# Side-chain replacements in a minibinder against a phage XkdN-like protein

Target, phage XkdN-like protein: MADEKARSLKAFMREELLQREPVKYVASKRMKDDDGKPIEWELRVLTNDEVEEIVDRNTKRVPVKGTREFKKETDTEAVFLDVAVAAVTYPNLNDGELQEFYGAAGAEHLLKKLLTPGELTDLLLAAQQACGYDIGMGDKVKTVKNY

Starting minibinder, 94 residues: SITAKNLSPEGRRRLFMAGLFVDYLLKKFPNLKSKEIIEKFGIAEEVYEVIINALAAKGFSEEDKENMPGRWYIKNGFTAEELREALEEELARR

The site combined a largely hydrophobic helical surface of the target (V51, T76, F80, T121, L124, L125) with a loop bearing Y133, I135 and M137. Binder helix 1 lay across it, while helix 4 reached K72 on a target strand. All structures were computer-generated, and the effects on binding were predicted from them rather than measured.

Each step applied replacements to the incumbent, the best binder up to that point.

## 1. G42→Y and E46→A

G42→Y with E46→A was predicted to weaken binding greatly. G42, in the loop after binder helix 2, had formed a backbone hydrogen bond with target M137, whereas E46 in helix 3 only grazed target V144. The variant could not be placed reliably and was discarded. A bulky ring may not suit a turn built around glycine, although the replacements were not separated.

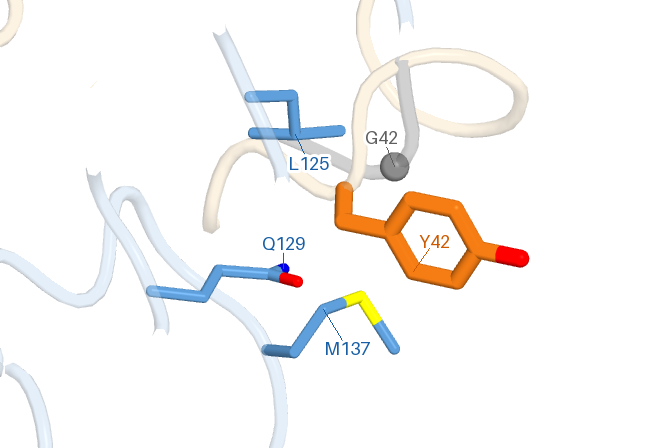
G42→Y near target L125, Q129 and M137, with the old side chain in gray, the new one in orange and target residues in blue. Here and below, any dashes link polar atoms that lie close in one sampled model; the text counts only contacts that most of the models share.

## 2. R14→H and L15→A

The variant carrying R14→H and L15→A in helix 1 was predicted to bind worse. Histidine kept arginine's hydrogen bond to the backbone of target G132 and its contact with Y133, but both positions lost target Y147. The binder shifted, bringing its F16 against target V55. That gain apparently did not make up for the shorter side chains, and the starting design stayed.

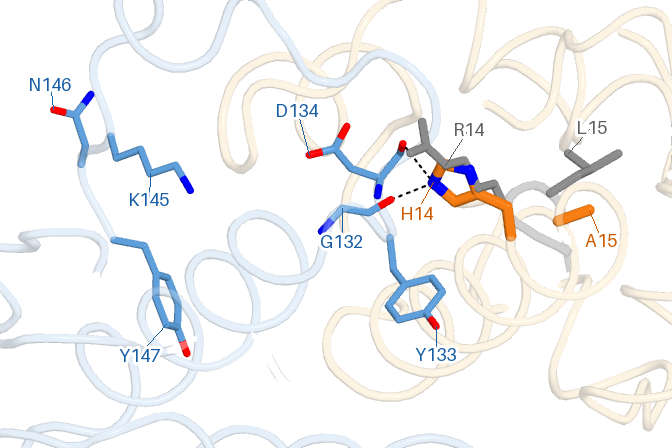
R14→H and L15→A beside target G132, Y133 and Y147.

## 3. A18→E and G42→I

Combining A18→E with G42→I gave much weaker predicted binding. A18 in helix 1 had rested against target I135, and G42 had bonded to the target backbone at M137. No dependable complex emerged. Either a charge beside a hydrophobic residue or a branched side chain in the glycine loop could have been responsible.

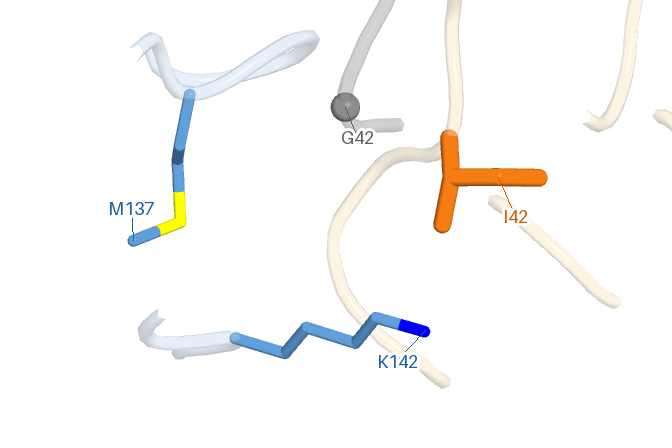
G42→I, overlaid on the incumbent's pose, with target M137 and K142.

## 4. R13→M, Y24→N and A44→W

Together, R13→M, Y24→N and A44→W were predicted to weaken binding sharply. Binder R13 and A44 had been marginal to the interface, but Y24 in helix 1 had lain against target E77, F80 and L124 and hydrogen-bonded to T121. The variant's placement was uncertain. Asparagine probably could not fill the ring's space, though tryptophan may also have crowded the binder loop.

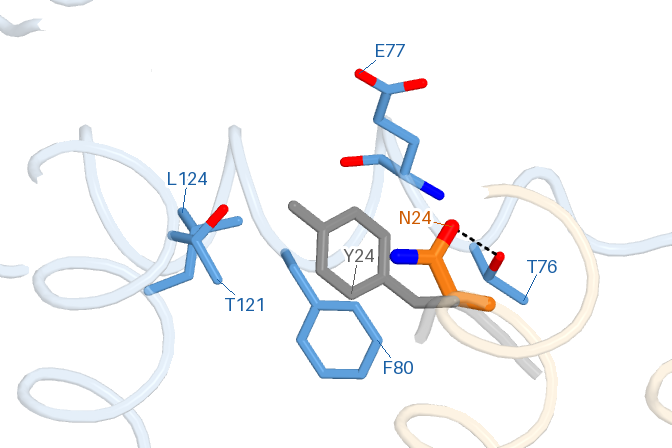
Y24→N among target T76, E77, F80, T121 and L124.

## 5. F41→V and G42→S

With F41→V and G42→S, the design was predicted to bind far worse. F41 at the end of helix 2 had covered target T121, next to the backbone link from G42 to target M137. No convincing binding mode remained. Valine's shorter reach and the loss of glycine's flexibility were both plausible causes.

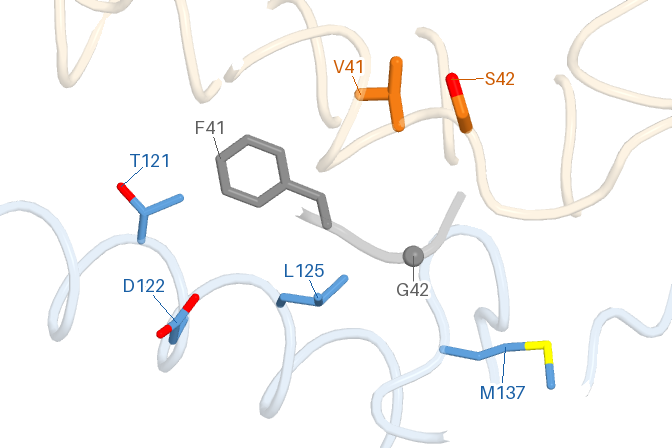
F41→V and G42→S, superposed on the incumbent's pose, near target T121, D122, L125 and M137.

## 6. L15→F and Y24→G

L15→F and Y24→G produced a large predicted loss of binding. L15 had touched target Y147, while Y24 had spanned target E77, F80 and L124. The new contacts could not be assigned. Glycine removes the whole side chain and tends to destabilize helices, making it the likelier, though unproven, cause.

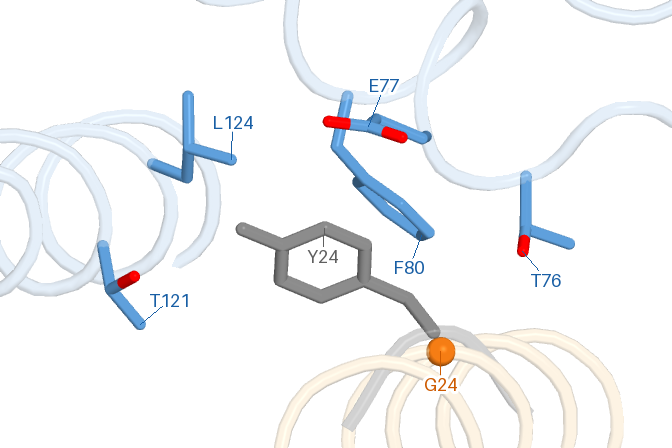
Y24→G, laid onto the incumbent's pose, facing target E77, F80, T121 and L124.

## 7. L20→T and F21→Y

The pair L20→T and F21→Y was predicted to weaken binding severely. In the middle of helix 1, L20 had contacted target T76 and F80, and F21 had nestled among target F80, L124 and L125. The variant lacked a well-defined position. Both replacements brought hydroxyl groups to a mostly nonpolar surface, where burial without a hydrogen-bond partner would probably be costly.

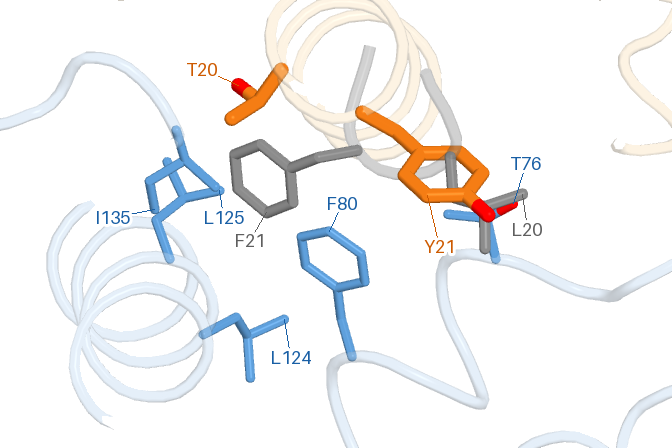
L20→T and F21→Y with target T76, F80, L124, L125 and I135.

## 8. I2→L, M17→F and T79→D

I2→L, M17→F and T79→D were predicted to strengthen binding, and all three entered the incumbent. F17 in helix 1 retained methionine's contacts with target V51 and Y133, though not F80. In a binder loop, D79 settled against target K72, whereas threonine had only brushed E73. Binder L2 made no persistent contact.

The binder also shifted, and its K28 lost a salt bridge to target E77. A rigid ring beside a tyrosine and an acid near a lysine could each have helped, but neither was tested alone.

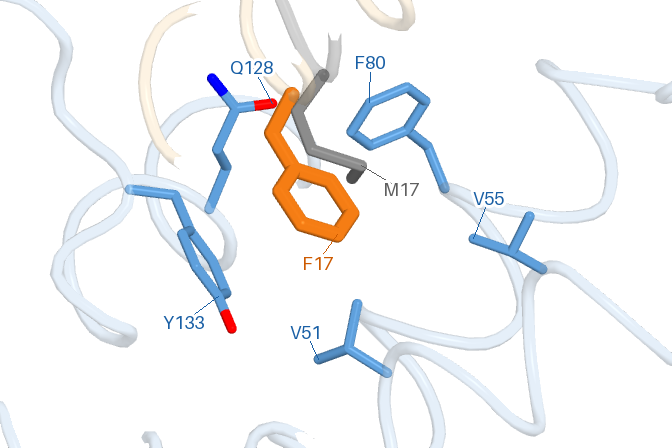
M17→F among target V51, V55, F80, Q128 and Y133.

## 9. L20→E and D79→E

Adding L20→E and D79→E gave a design predicted to bind far worse than the new incumbent. L20 had sat against target T76 and F80, and D79 against target K72. No reliable arrangement was found. Burying a carboxylate beside a phenylalanine seemed the greater liability, although lengthening the loop's acid may also have mattered.

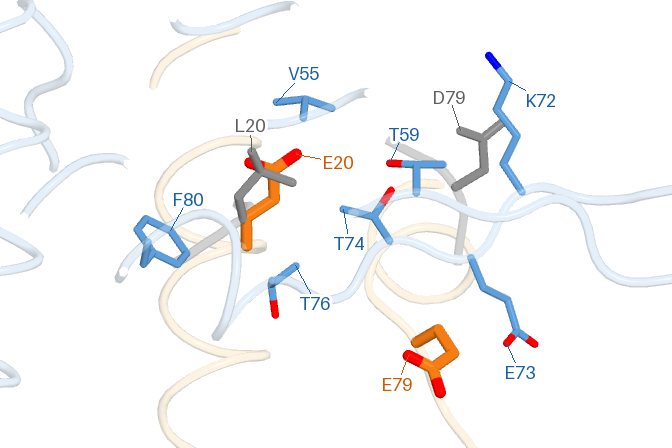
L20→E and D79→E near target K72, T74, T76 and F80.

## 10. R13→M and A80→L

Predicted binding fell steeply with R13→M and A80→L. R13 in helix 1 had only skimmed target N48 and Y133. A80 in helix 4 had fitted against target T74 and hydrogen-bonded to it through the backbone. So close an approach may leave no room for leucine, but the modelled complex was too uncertain to show this.

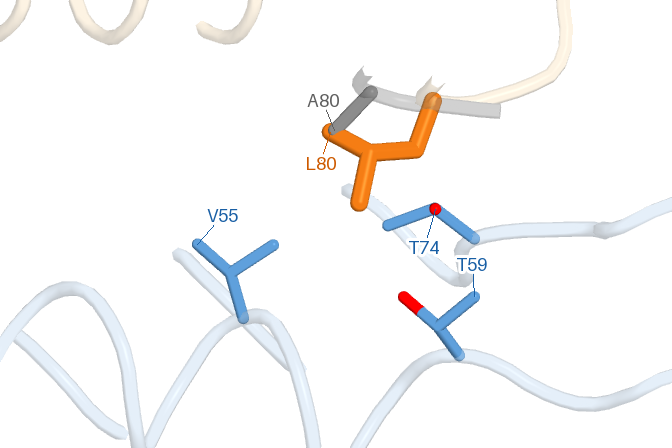
A80→L beside target V55, T59 and T74.

## 11. R14→A and F16→V

The design with R14→A and F16→V in helix 1 was predicted to bind better and became the incumbent. A14 gave up arginine's hydrogen bond to target G132 and its contact with D134, while keeping Y133 and I135. Neither residue at binder position 16 engaged the target steadily.

Elsewhere, binder A18 gained contact with target M137, and binder G77 formed a backbone hydrogen bond to target K71. Smaller side chains may have allowed a closer overall fit, although credit could not be divided between them.

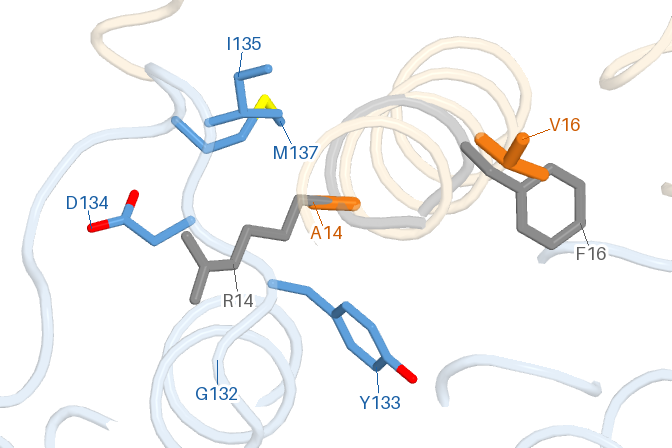
R14→A and F16→V with target G132, Y133, D134, I135 and M137.

## 12. L2→F and F21→A

L2→F together with F21→A was predicted to weaken binding greatly. F21 had reached target F80, L124, L125, Q128 and M137, of which alanine kept only F80. Near the binder's N terminus, F2 lost a faint contact with target I135.

The binder moved and its L25 met target L125, but A14 and L15 parted from target I135, and A18 from target M137. Removing the central ring most likely left a hollow that this movement could not repair.

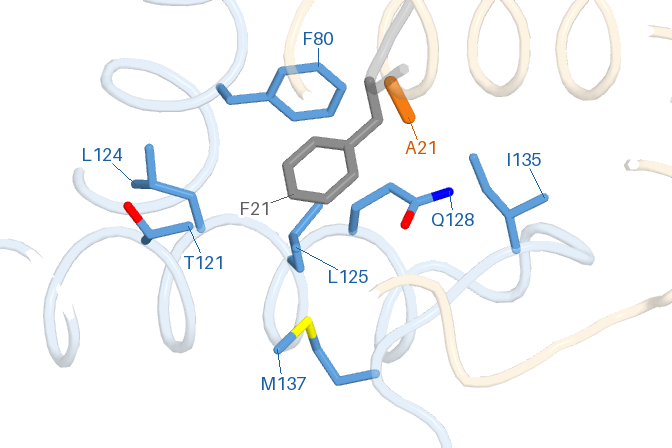
F21→A amid target F80, L124, L125, Q128 and M137.

## 13. F41→N and F78→E

The F41→N and F78→E variant was predicted to bind much worse. F41 had leaned on target T121, and loop residue F78 had paired its backbone with that of target T74. No trustworthy interface resulted. Exchanging both rings for polar groups may have removed hydrophobic contact and unsettled the loop that presented this backbone.

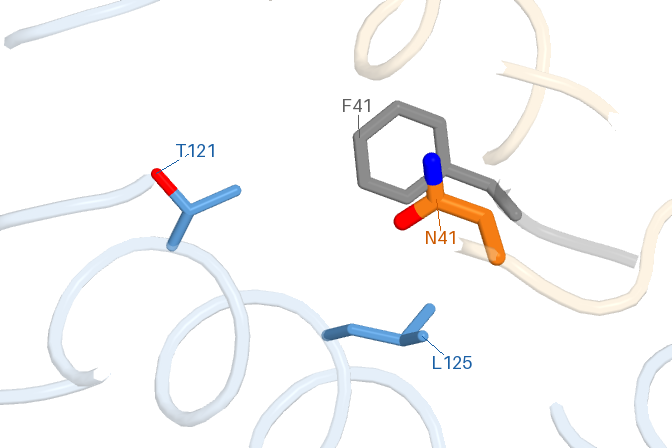
F41→N next to target T121 and L125.

## 14. F41→I and E82→N

F41→I and E82→N led to far weaker predicted binding. I41 contacted target I135 instead of T121, while position 82 in helix 4 stayed peripheral, near target K72. In the shifted complex, binder K40 gained a salt bridge to target D122, but A14 lost target Y133 and I135, and L15 also lost I135. Hydrophobicity alone may therefore be insufficient at position 41.

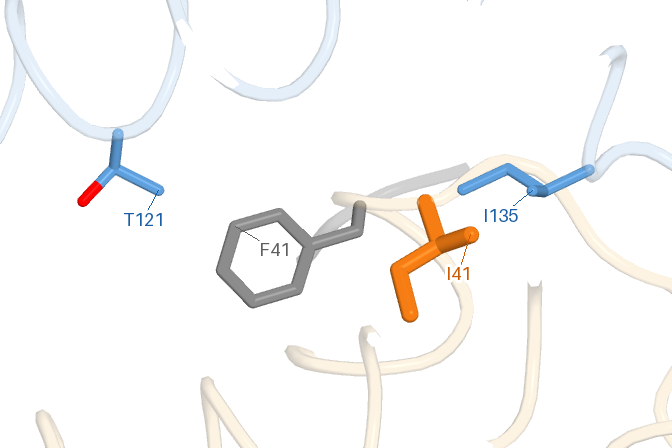
F41→I with target T121 and I135.

## 15. D79→E and E82→L

D79→E paired with E82→L was predicted to weaken binding drastically. D79 had lain against target K72, and E82 had lightly touched target K71 and K72. The variant found no clear placement. As in step 9, glutamate may have been too long for position 79, although removing an acid near two lysines offered another explanation.

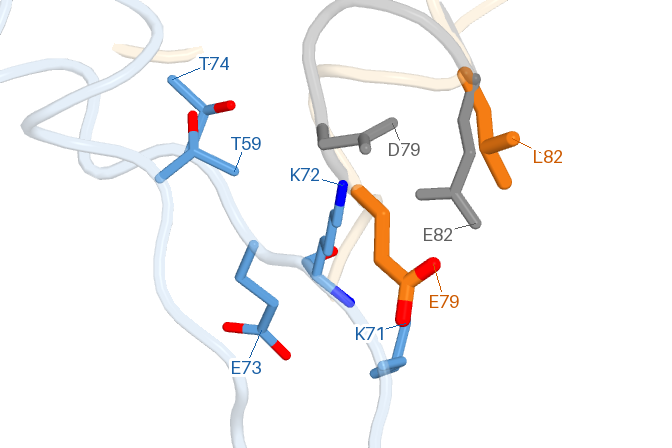
D79→E and E82→L, overlaid on the incumbent's pose, along target K71, K72, E73 and T74.

## 16. Y24→Q and I43→V

After Y24→Q and I43→V, the binder was predicted to bind far worse. Y24 had contacted target T76, E77 and L124, and loop residue I43 had rested on target M137. The new interface could not be modelled with confidence. Flexible, polar glutamine probably substituted poorly for the ring, and valine may have offered the methionine less surface.

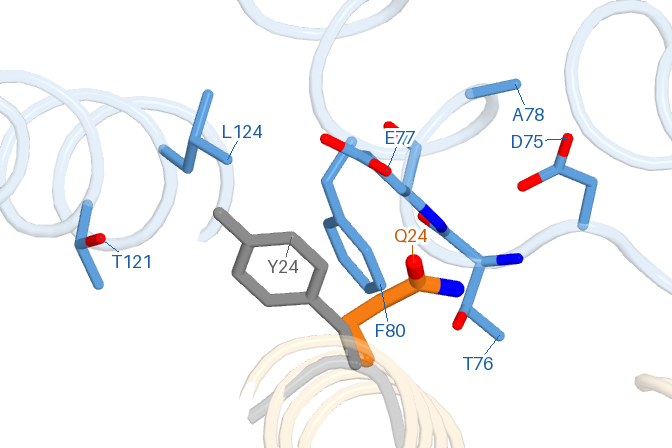
Y24→Q, superposed on the incumbent's pose, near target T76, E77, F80 and L124.

## 17. R13→P, V47→F and E82→A

The combination of R13→P, V47→F and E82→A was predicted to weaken binding greatly. F47 in helix 3 pressed against target I135 and G136, where valine had scarcely reached I135. However, P13 lost arginine's contact with target Y133, and A82 had no lasting partner.

Binder A14 and L15 also lost target I135, and A18 exchanged target M137 for I135. Proline may have distorted helix 1, or the new ring may have displaced the target loop.

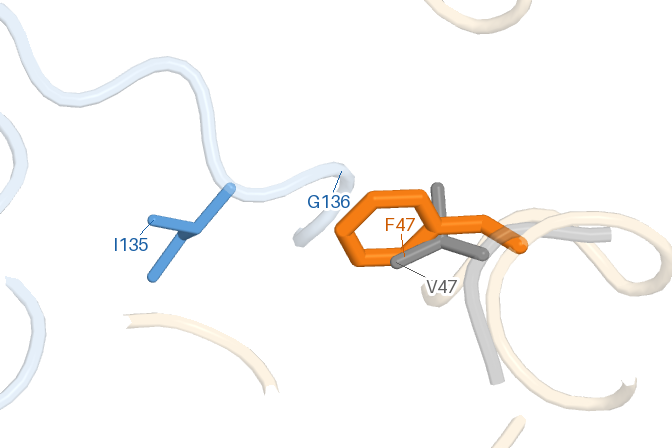
V47→F beside target I135 and G136.

## 18. Y24→F and E39→K

Y24→F and E39→K were predicted to strengthen binding, and both were kept. F24 preserved the contacts with target T76, E77 and L124 and added a backbone hydrogen bond to T76. Position 39 in helix 2 had no stable target contact before or after.

The tyrosine's original hydrogen bond to target T121 was already absent from the incumbent, so its hydroxyl may have become dispensable. A longer-range effect of the charge reversal could not be excluded.

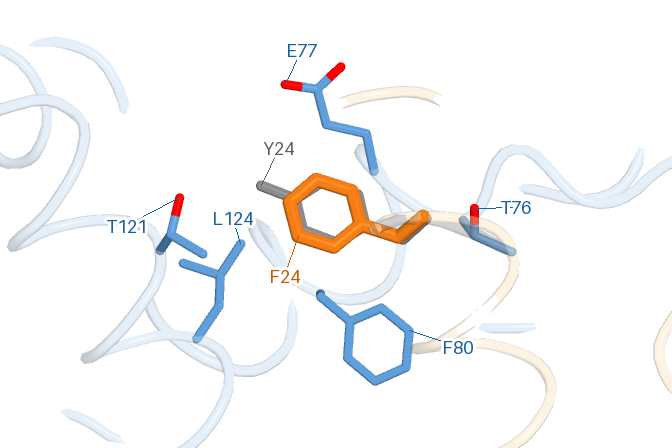
Y24→F among target T76, E77, F80, T121 and L124.

## The final design

The best design came from step 18 and was predicted to bind far better than the start, with a confidently modelled interface. It carried I2→L, R14→A, F16→V, M17→F, Y24→F, E39→K and T79→D.

Final sequence: SLTAKNLSPEGRRALVFAGLFVDFLLKKFPNLKSKEIIKKFGIAEEVYEVIINALAAKGFSEEDKENMPGRWYIKNGFDAEELREALEEELARR

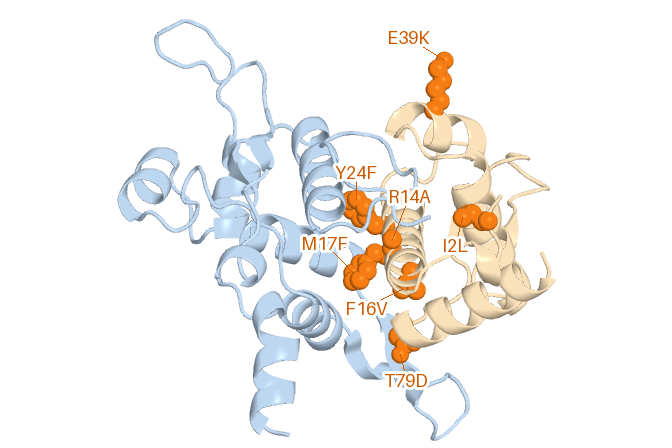
The final complex, with the target in pale blue, the binder in pale orange and side chains that differ from the start as orange spheres.

## What the target wants from a binder

The predictions favored a hydrophobic face on binder helix 1. F17 met target V51, F80 and Y133; L20 met target T76 and F80; F21 met target F80, L124, L125 and M137; and F24 met target T76, E77 and L124. Alanines at binder positions 14 and 18 accommodated the target loop, and binder D23 hydrogen-bonded to target T76.

They also favored backbone pairing on either side of this core. After F41, which covered target T121, binder G42 and A44 bonded to target G138 and G136, with I43 against target M137. Binder G77, F78 and D79 bonded to target K71, T74 and K72, respectively.

The disfavored designs had small or polar residues at binder positions 20, 21 or 24, a side chain at 42, a replacement for F41, glutamate at 18 or 79, leucine at 80, or proline in helix 1. Because every step changed several residues, these preferences remain inferences. Overall, the predictions favored keeping the aromatic core nonpolar and leaving the flanking backbones room to pair.